The target is a YbgC/FadM family acyl-CoA thioesterase from Alphaproteobacteria: MPVRIYYEDTDLSGVVYHANYLRFMERGRSEYFRCAGIARLASLDGPEPTAWTLRKVALEYFRPARLDDLVTVRTRCIALTGARMVAEQAIHARGELLVQGQVEACIMTRKSVQRFPARNCGYPKS

The starting binder is a helical miniprotein of 66 residues: SNQIIADLILLYIIMINQEDVKEEGRKGADDMIKYLKEEGDYKMVKLVIKASKMSVEEARKLLGLQ

Folding the sequences together gives this model.
């Protein structure tokens, strides 16, 4: 999933502010689910709206993205237990690895989104 | 919900079709089968077993009919 870097993504150092990589990765996960045909978020008007709720993120920063870079976000599921997913995500530009990490998320109903997910997200019981 | 279960099954099938995480995907599918048996949903157990033998595209079509 490609992302163009604009001024709003950079800080005073002239490179992408480190927190914005999480925003790019969130878009990457959304596209991963869309391309797989997985519901990202049920309609608010639907009978049982759902959301993927983030539990844990661990990132390594190797090289910065810069203004006008075209970065690529790669996403794949590497573990799934109950309703808990671990995704491996990486961001590349110019043939180089910039940022890499793992993201843990749980799919939950809208009712449970008002609370953080349990340590071990079990299967839904509704 | 059936939608959450269908999405999780599709993720297991995606993993099973990836060489480096195939075993992790199979373990996850086996765990879901155990859960579904405990819930008494044997129709869904058969669906998971059938889908786990398909390509990702075939499994998506099968699960999308539910």
């Amino acid at each position: 999933m490609p992302v163009r870097i604009y001024y709003e993504d950079t800080d005073l150092s002239g490179v992408v502010y480190h927190a914005n990589y999480l925003r790019f990765m969130e878009r990457g996960r959304s596209e991963y689910f869309r391309c797989a045909g997985i519901a990202r978020l049920a309609s608010l008007d639907g009978p049982e709206p759902t959301a993927w709720t983030l539990r844990k993120v661990a990132l390594e920063y190797f090289r910065p993205a810069r203004l006008d870079d075209l970065v690529t976000v790669r996403t794949r599921c590497i573990a799934l237990t109950g309703a808990r997913m671990v995704a491996e995500q990486a961001i590349h530009a110019r043939g180089e690895l910039l940022v890499q990490g793992q993201v843990e998320a749980c799919i939950m109903t809208r009712k449970s989104v008002q609370r953080f997910p349990a340590r071990n997200c079990g299967y839904p019981k509704s | 919900s059936n939608q959450i279960i269908a999405d999780l099954i599709l993720l297991y099938i995606i993993m099973i079709n990836q060489e480096d995480v195939k075993e992790e995907g199979r373990k996850g599918a086996d765990d879901m089968i155990k859960y579904l048996k405990e819930e008494g949903d044997y129709k869904m157990v058969k669906l998971v077993i059938k889908a786990s033998k398909m390509s990702v595209e075939e499994a998506r079509k099968l699960l999308g009919l539910q």

The site on the target spans a helical patch around Ile38, strands carrying Thr50, Trp52, Ile107 and Arg76 through Thr81, and a loop from Tyr123 to Ser126. The binder lays its first helix across this surface, with the following loop and second helix alongside. All structures and binding effects here come from computation, and none has been measured. Each variant is built on, and compared with, the best design so far, called the incumbent.

How would you classify the effect of Tyr12→Leu on affinity: enhancing, neutral or detrimental?

Result: Predicted to be enhancing. Position 12, in the binder's first helix, packs on target Leu80 with either side chain. Elsewhere, binder Asp31 gains contacts with target Thr81 and Gly82, and binder Ile5 reaches target Tyr123, while the first helix loses some other packing. The smaller leucine may let the helices settle more closely against the target. Leu12 is carried forward.

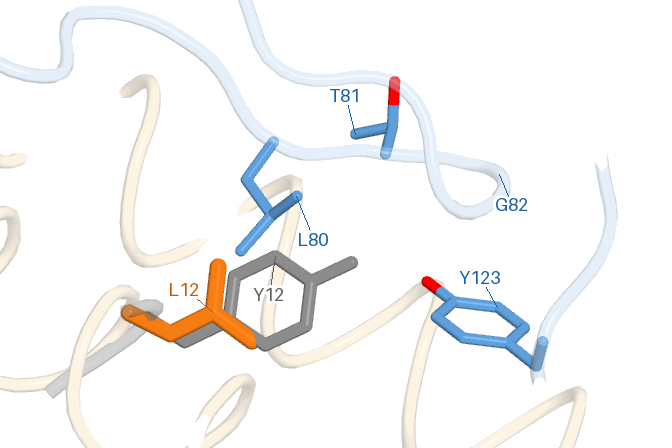
Tyr12→Leu near target Leu80, Thr81, Gly82 and Tyr123, with the old side chain gray, the new one orange and target residues blue. In every panel, a dashed line is a polar contact in that particular model; only those that persist from model to model count as bonds in the text.

If Tyr35→Gln/Arg60→Tyr were made, would binding suffer?

Result: Yes, predicted binding suffers badly. Tyr35, in the binder's second helix, packs on target Tyr123 and hydrogen-bonds to the backbone of Pro124. Glutamine keeps only the packing, and binder Ile5 loses both residues. In the fourth helix, Tyr60 preserves arginine's bond to the target Ala36 backbone and adds packing there. A loosened hold on the target loop is a plausible cause, but the two changes cannot be separated. Neither is kept.

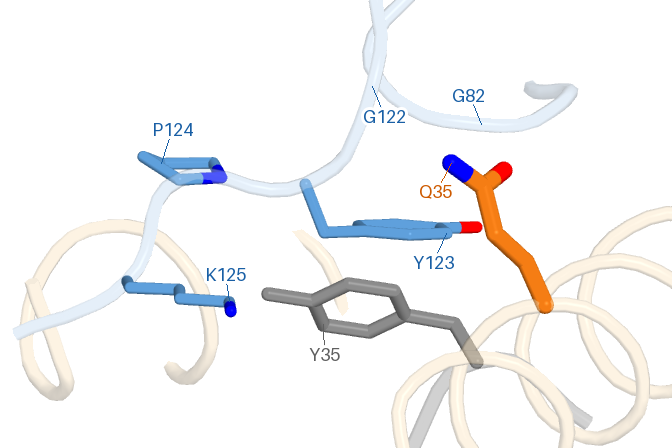
Tyr35→Gln beside target Tyr123, Pro124 and Lys125.

Were the binder to carry Tyr35→Val, how would it fare?

Result: Likely worse than the incumbent. Valine gives up tyrosine's contacts with target Tyr123 and Pro124 and touches Phe116 instead. Binder Ile4 and Ile5 also lose the loop, and a new salt bridge from binder Glu39 to target Arg115 does not compensate. Tyrosine, with a broad ring and a hydroxyl at its tip, seems to hold this loop in a way neither replacement can. It stays.

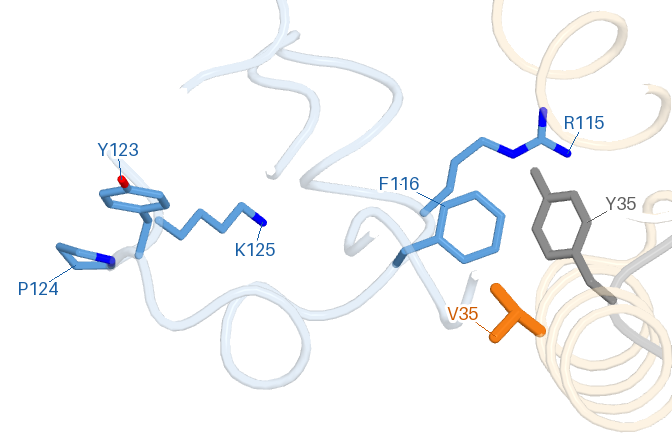
Tyr35→Val with target Arg115, Phe116, Tyr123 and Pro124.

Would ordering Ala6→Lys/Val21→Ile give you a better binder?

Result: Yes, a better one by prediction. Position 6, in the first helix, has no steady contact with the target before or after. Position 21 lies in the loop that follows, where valine packs on target Ile78 and the longer isoleucine also reaches Arg76. Nearby, binder Gln18 gains a hydrogen bond to that arginine. The contacts point toward Ile21, though this pair alone cannot assign the credit. Both changes enter the incumbent.

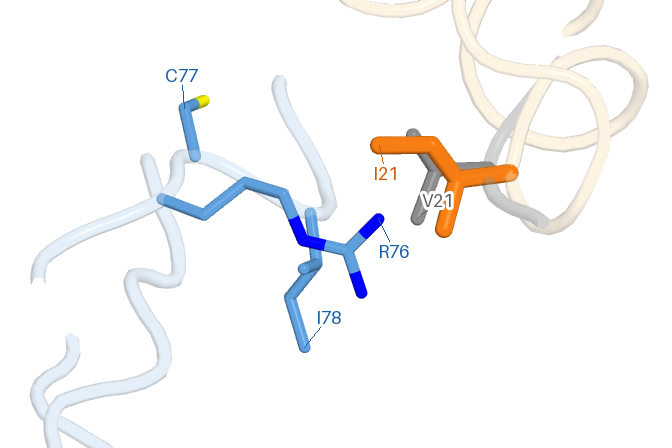
Val21→Ile beside target Arg76, Cys77 and Ile78.

Does Ile21→Val make this a better binder?

Result: No, it is predicted to be a worse one. Packing on target Arg76 disappears, along with the hydrogen bond from binder Gln18. Because Lys6 is still present, this reversal isolates the value of isoleucine. Its extra carbon probably rests against the arginine's hydrocarbon stem and helps steady the loop. Ile21 is retained.

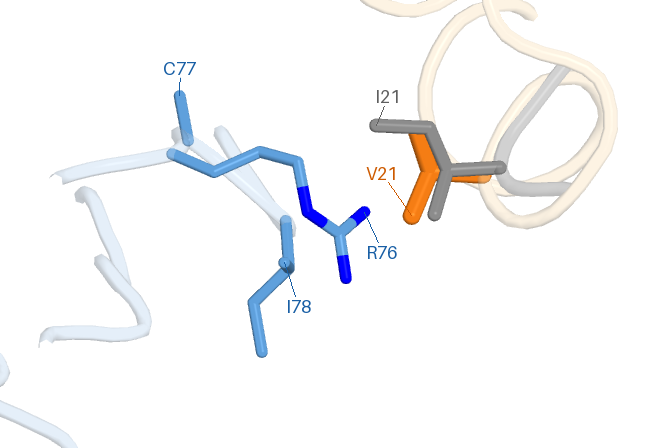
Ile21→Val next to target Arg76, Cys77 and Ile78.

Is the effect of Met15→Glu on affinity enhancing, neutral or detrimental?

Result: Strongly detrimental in the prediction. Met15, late in the first helix, lies across target Cys77, Ile78 and Ala79. With glutamate, the binder has no reliable modelled placement, so there are no new contacts to read. Pressing a carboxylate onto this nonpolar patch would likely strip away its water and offer little in return. Methionine stays.

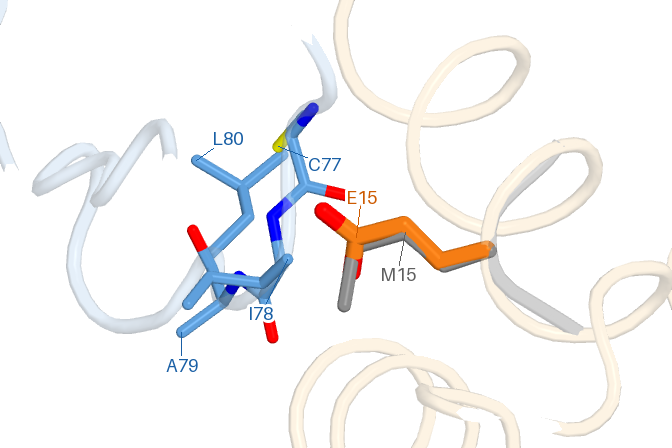
Met15→Glu, laid onto the earlier design's pose, by target Cys77, Ile78, Ala79 and Leu80.

If Leu12→Ile were made, would binding suffer?

Result: No, it is expected to hold steady. Isoleucine packs on target Leu80 as leucine does, and binder Met15 now touches Leu80 too. The two side chains are equally large and nonpolar, so the position appears to tolerate a shift in branching. With no clear gain, the incumbent keeps Leu12.

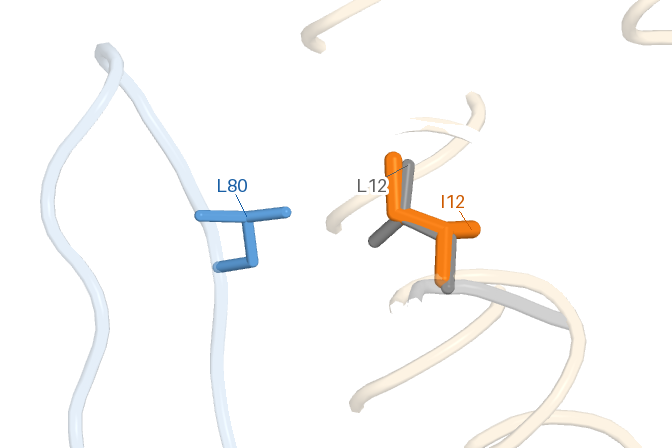
Leu12→Ile against target Leu80.

How would a binder carrying Leu12→Val/Asp20→Trp fare against the incumbent?

Result: Likely far worse. In the incumbent, Leu12 packs on target Leu80, and Asp20, in the binder's loop, forms a salt bridge with target Arg76. The variant cannot be placed with confidence. Valine shortens a nonpolar contact while tryptophan replaces a charge partner with a bulky ring, and either could contribute. Both are dropped.

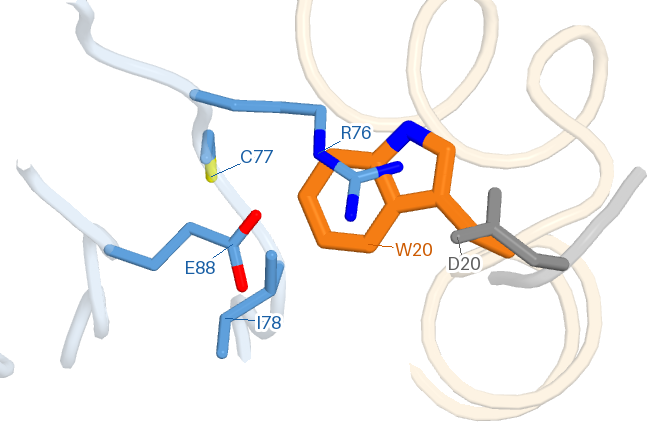
Asp20→Trp, superimposed on the earlier design's pose, near target Arg76, Cys77, Ile78 and Glu88.

Would ordering Ile4→Met get you a better binder than the incumbent?

Result: No, the prediction is for an equivalent one. Near the start of the first helix, Ile4 packs on target Leu41, Thr50 and Pro124. Methionine keeps Thr50 and Pro124 and trades Leu41 for Ile107. One nonpolar contact seems to be worth about as much as the other, and the incumbent is unchanged.

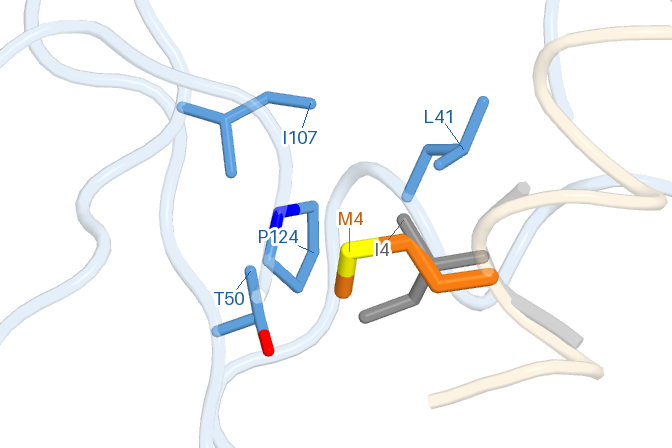
Ile4→Met among target Leu41, Thr50, Ile107 and Pro124.

Does Gly28→Leu improve the binder?

Result: No, it is predicted to be much worse. Gly28, in the second helix, only grazes target Leu80 and Thr81, and with leucine no dependable binding arrangement emerges. A faint contact need not mean there is space to fill. Glycine may be what lets this helix pass so close to the target strand, and it stays.

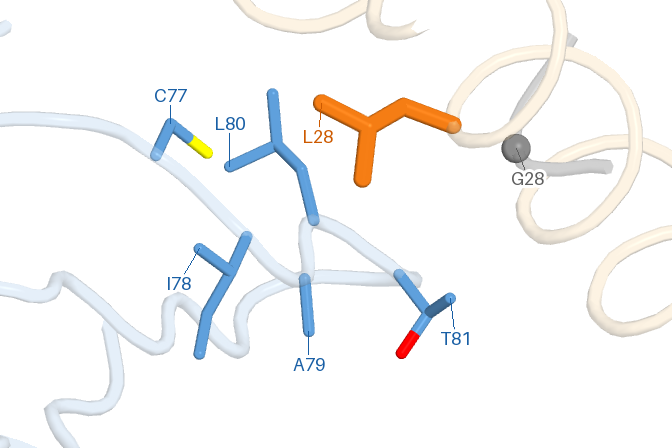
Gly28→Leu facing target Ala79, Leu80 and Thr81.

How would you classify Met15→Arg/Arg60→Ala: enhancing, neutral or detrimental?

Result: Predicted to be severely detrimental. Met15 covers target Cys77 through Ala79, whereas Arg60 merely brushes target Cys35 and Ala36 in the incumbent. The variant's position on the target is uncertain. Given the glutamate result, a charge at 15 is the likelier culprit, although losing Arg60 may also matter. Neither change is adopted.

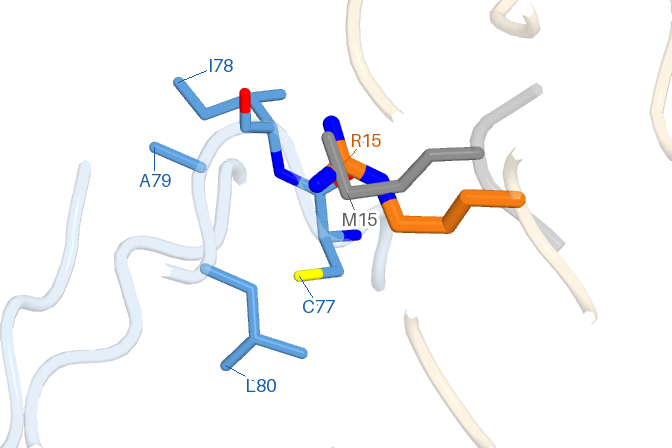
Met15→Arg over target Cys77, Ile78, Ala79 and Leu80.

If Asp31→Ser were made, would binding to the target suffer?

Result: Yes, computed binding suffers. From the second helix, Asp31 packs on target Thr81 and hydrogen-bonds to Tyr123 and the Gly82 backbone. Serine keeps only the bond to Gly82, and binder Ile4 and Gln18 also lose some packing. Aspartate's longer, forked side chain apparently ties together two stretches of the target that serine cannot span. Asp31 remains.

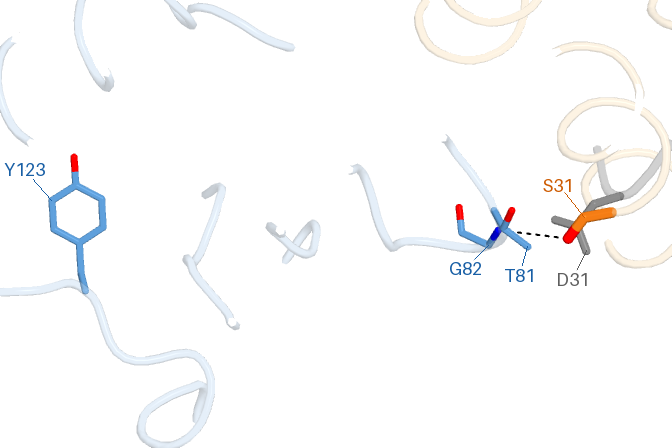
Asp31→Ser with target Thr81, Gly82 and Tyr123.

Were the binder to carry Ile4→Lys, how would it compare with the incumbent?

Result: Likely better. Lysine still packs on target Pro124, but in place of isoleucine's packing on Leu41 and Thr50, it hydrogen-bonds to Thr50 and the Glu48 backbone. Binder Ser1 gains a backbone bond with target Lys125, binder Ile5 reaches target Ser126, and binder Leu8 picks up target Leu41. Lysine's nonpolar stem and charged tip seem to suit this mixed surface, using polar partners that isoleucine and methionine cannot. Lys4 joins the incumbent.

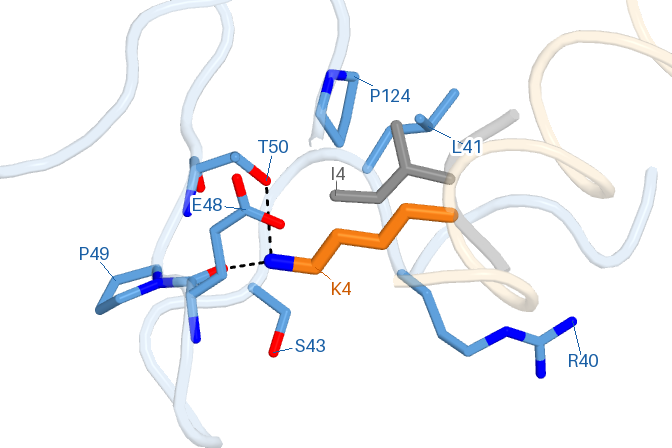
Ile4→Lys among target Leu41, Glu48, Thr50 and Pro124.

Would ordering Lys4→Tyr/Leu8→Arg give you a better binder?

Result: No, a worse one is predicted. Tyr4 packs on target Leu41, Ala42 and Pro124 but lacks lysine's hydrogen bonds, and binder Ser1 loses its own. One turn along the helix, Leu8 nestles among target Leu41, Trp52, Leu80, Ile107, Tyr123 and Pro124. Arginine lets go of Trp52, Ile107 and Pro124 while bonding to the backbones of Gly82 and Gly122. The new polar contacts apparently do not repay the losses, though the blame cannot be divided. Lys4 and Leu8 stay.

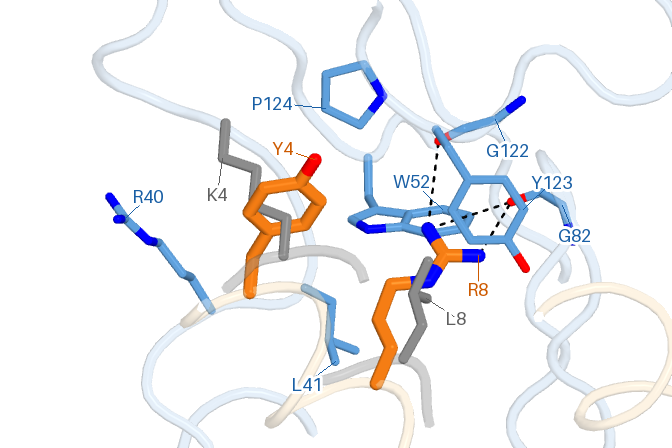
Lys4→Tyr/Leu8→Arg near target Leu41, Trp52, Gly82, Gly122, Tyr123 and Pro124.

Does Leu10→Ala/Asp20→Ser make this a better binder?

Result: No, a far worse one by prediction. Leu10, in the first helix, packs on target Ile38, and Asp20 pairs with target Arg76. With both trimmed, the binder finds no convincing placement. The likely cost is less nonpolar cover in one place and a missing salt bridge in another, in unknown proportions. The variant is set aside.

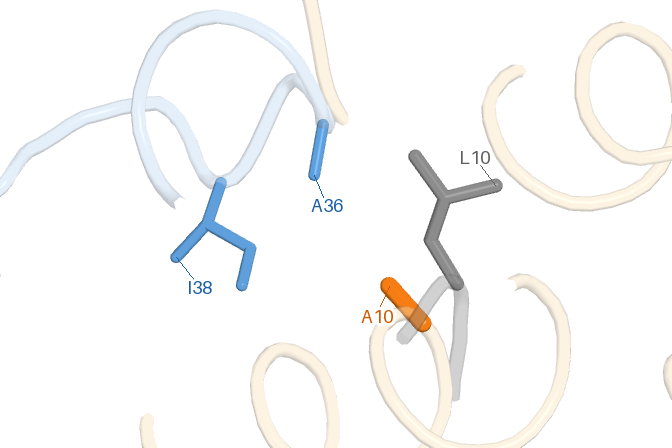
Leu10→Ala beside target Ala36 and Ile38.

Is Leu12→Val enhancing, neutral or detrimental for affinity?

Result: Computed to be detrimental. Valine still touches target Leu80, but binder Leu8 loses target Trp52 and binder Asp41 loses its packing on target Ser126. Position 12 seems to prefer a middle size, with tyrosine too large and valine too small. The milder loss here suggests that Trp20 contributed when the two were paired, although the incumbent has since changed. Leu12 stays.

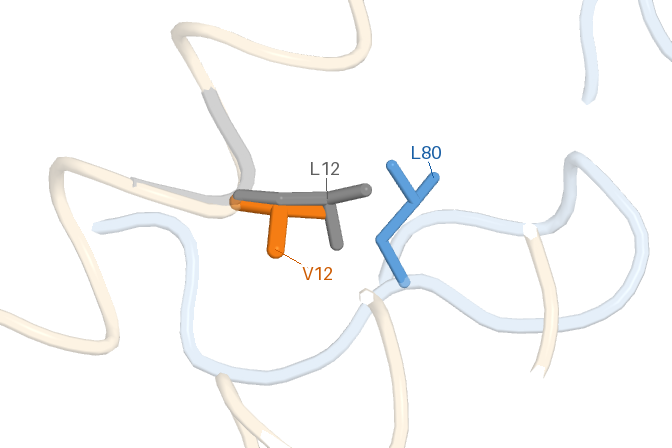
Leu12→Val next to target Leu80.

If Asp7→Arg were made, would binding suffer?

Result: Yes, it is expected to weaken. Asp7, in the first helix, packs on target Ile38, Arg40 and Leu41 and forms a salt bridge with Arg40. Arginine retains only the Ile38 contact and brings its positive charge close to that of Arg40. Turning attraction into repulsion probably explains the loss, and Asp7 is kept.

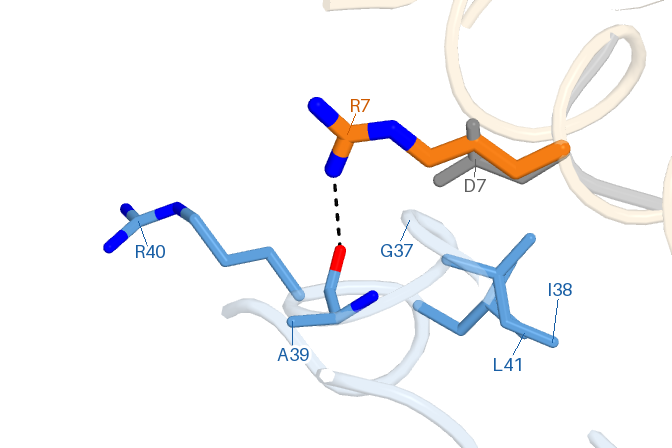
Asp7→Arg near target Ile38, Arg40 and Leu41.

How would the binder fare with Asp7→Glu/Met15→Gln?

Result: Likely much worse than the incumbent. No trustworthy arrangement is found, so it is unclear whether glutamate can keep aspartate's salt bridge with target Arg40. Glutamine is close to methionine in size but puts a polar amide over target Cys77 through Ala79. That fits the earlier trouble at position 15, though the longer acid at 7 is not cleared. Neither change is carried forward.

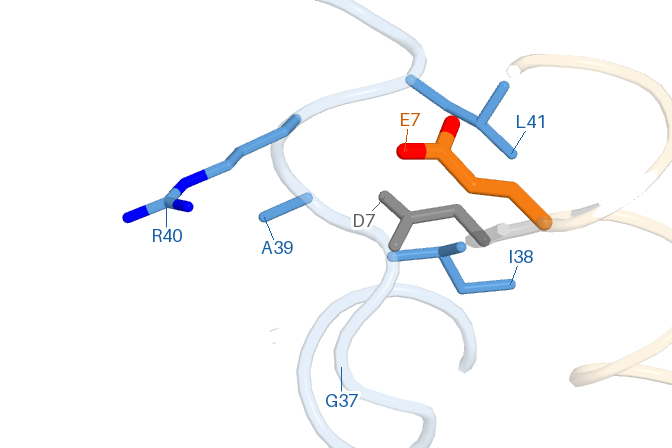
Asp7→Glu alongside target Ile38, Arg40 and Leu41.

The best design overall carries Ile4→Lys/Ala6→Lys/Tyr12→Leu/Val21→Ile. It has a confidently modelled interface and is predicted to bind far better than the starting binder: SNQKIKDLILLLIIMINQEDIKEEGRKGADDMIKYLKEEGDYKMVKLVIKASKMSVEEARKLLGLQ

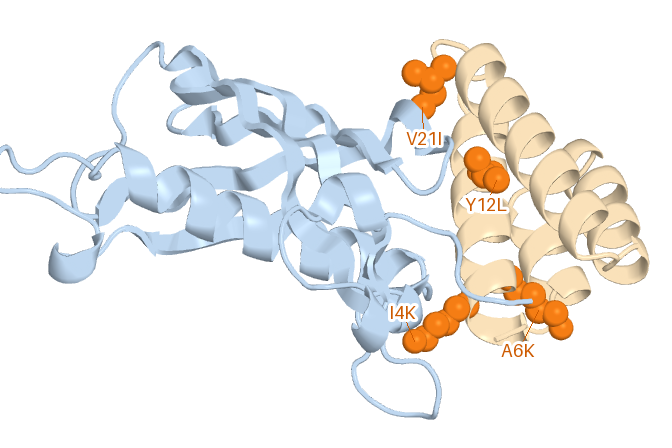
The final complex, with the target pale blue, the binder pale orange and the side chains that differ from the start as orange spheres.

For this target, the predictions favor a nonpolar face on the binder's first helix. Leu8 sits among target Trp52, Leu80 and Ile107, Leu10 and Leu11 meet target Ile38, and Met15 covers target Cys77 through Ala79. Binder position 12 does best with leucine or isoleucine against target Leu80, and position 21 with isoleucine long enough to reach target Arg76.

Around that face, they favor well-matched polar groups: binder Lys4 for target Glu48 and Thr50, binder Asp7 for target Arg40, and binder Asp31 and Tyr35 for the target loop at Tyr123 and Pro124. Binder Asp20 also appears worth keeping opposite target Arg76, although it, Leu8 and Leu10 were only changed in pairs.

The predictions argue against a charged or polar side chain at binder position 15, bulk at 28, a positive charge at 7, tyrosine or valine at 12, and shorter side chains at 21, 31 or 35.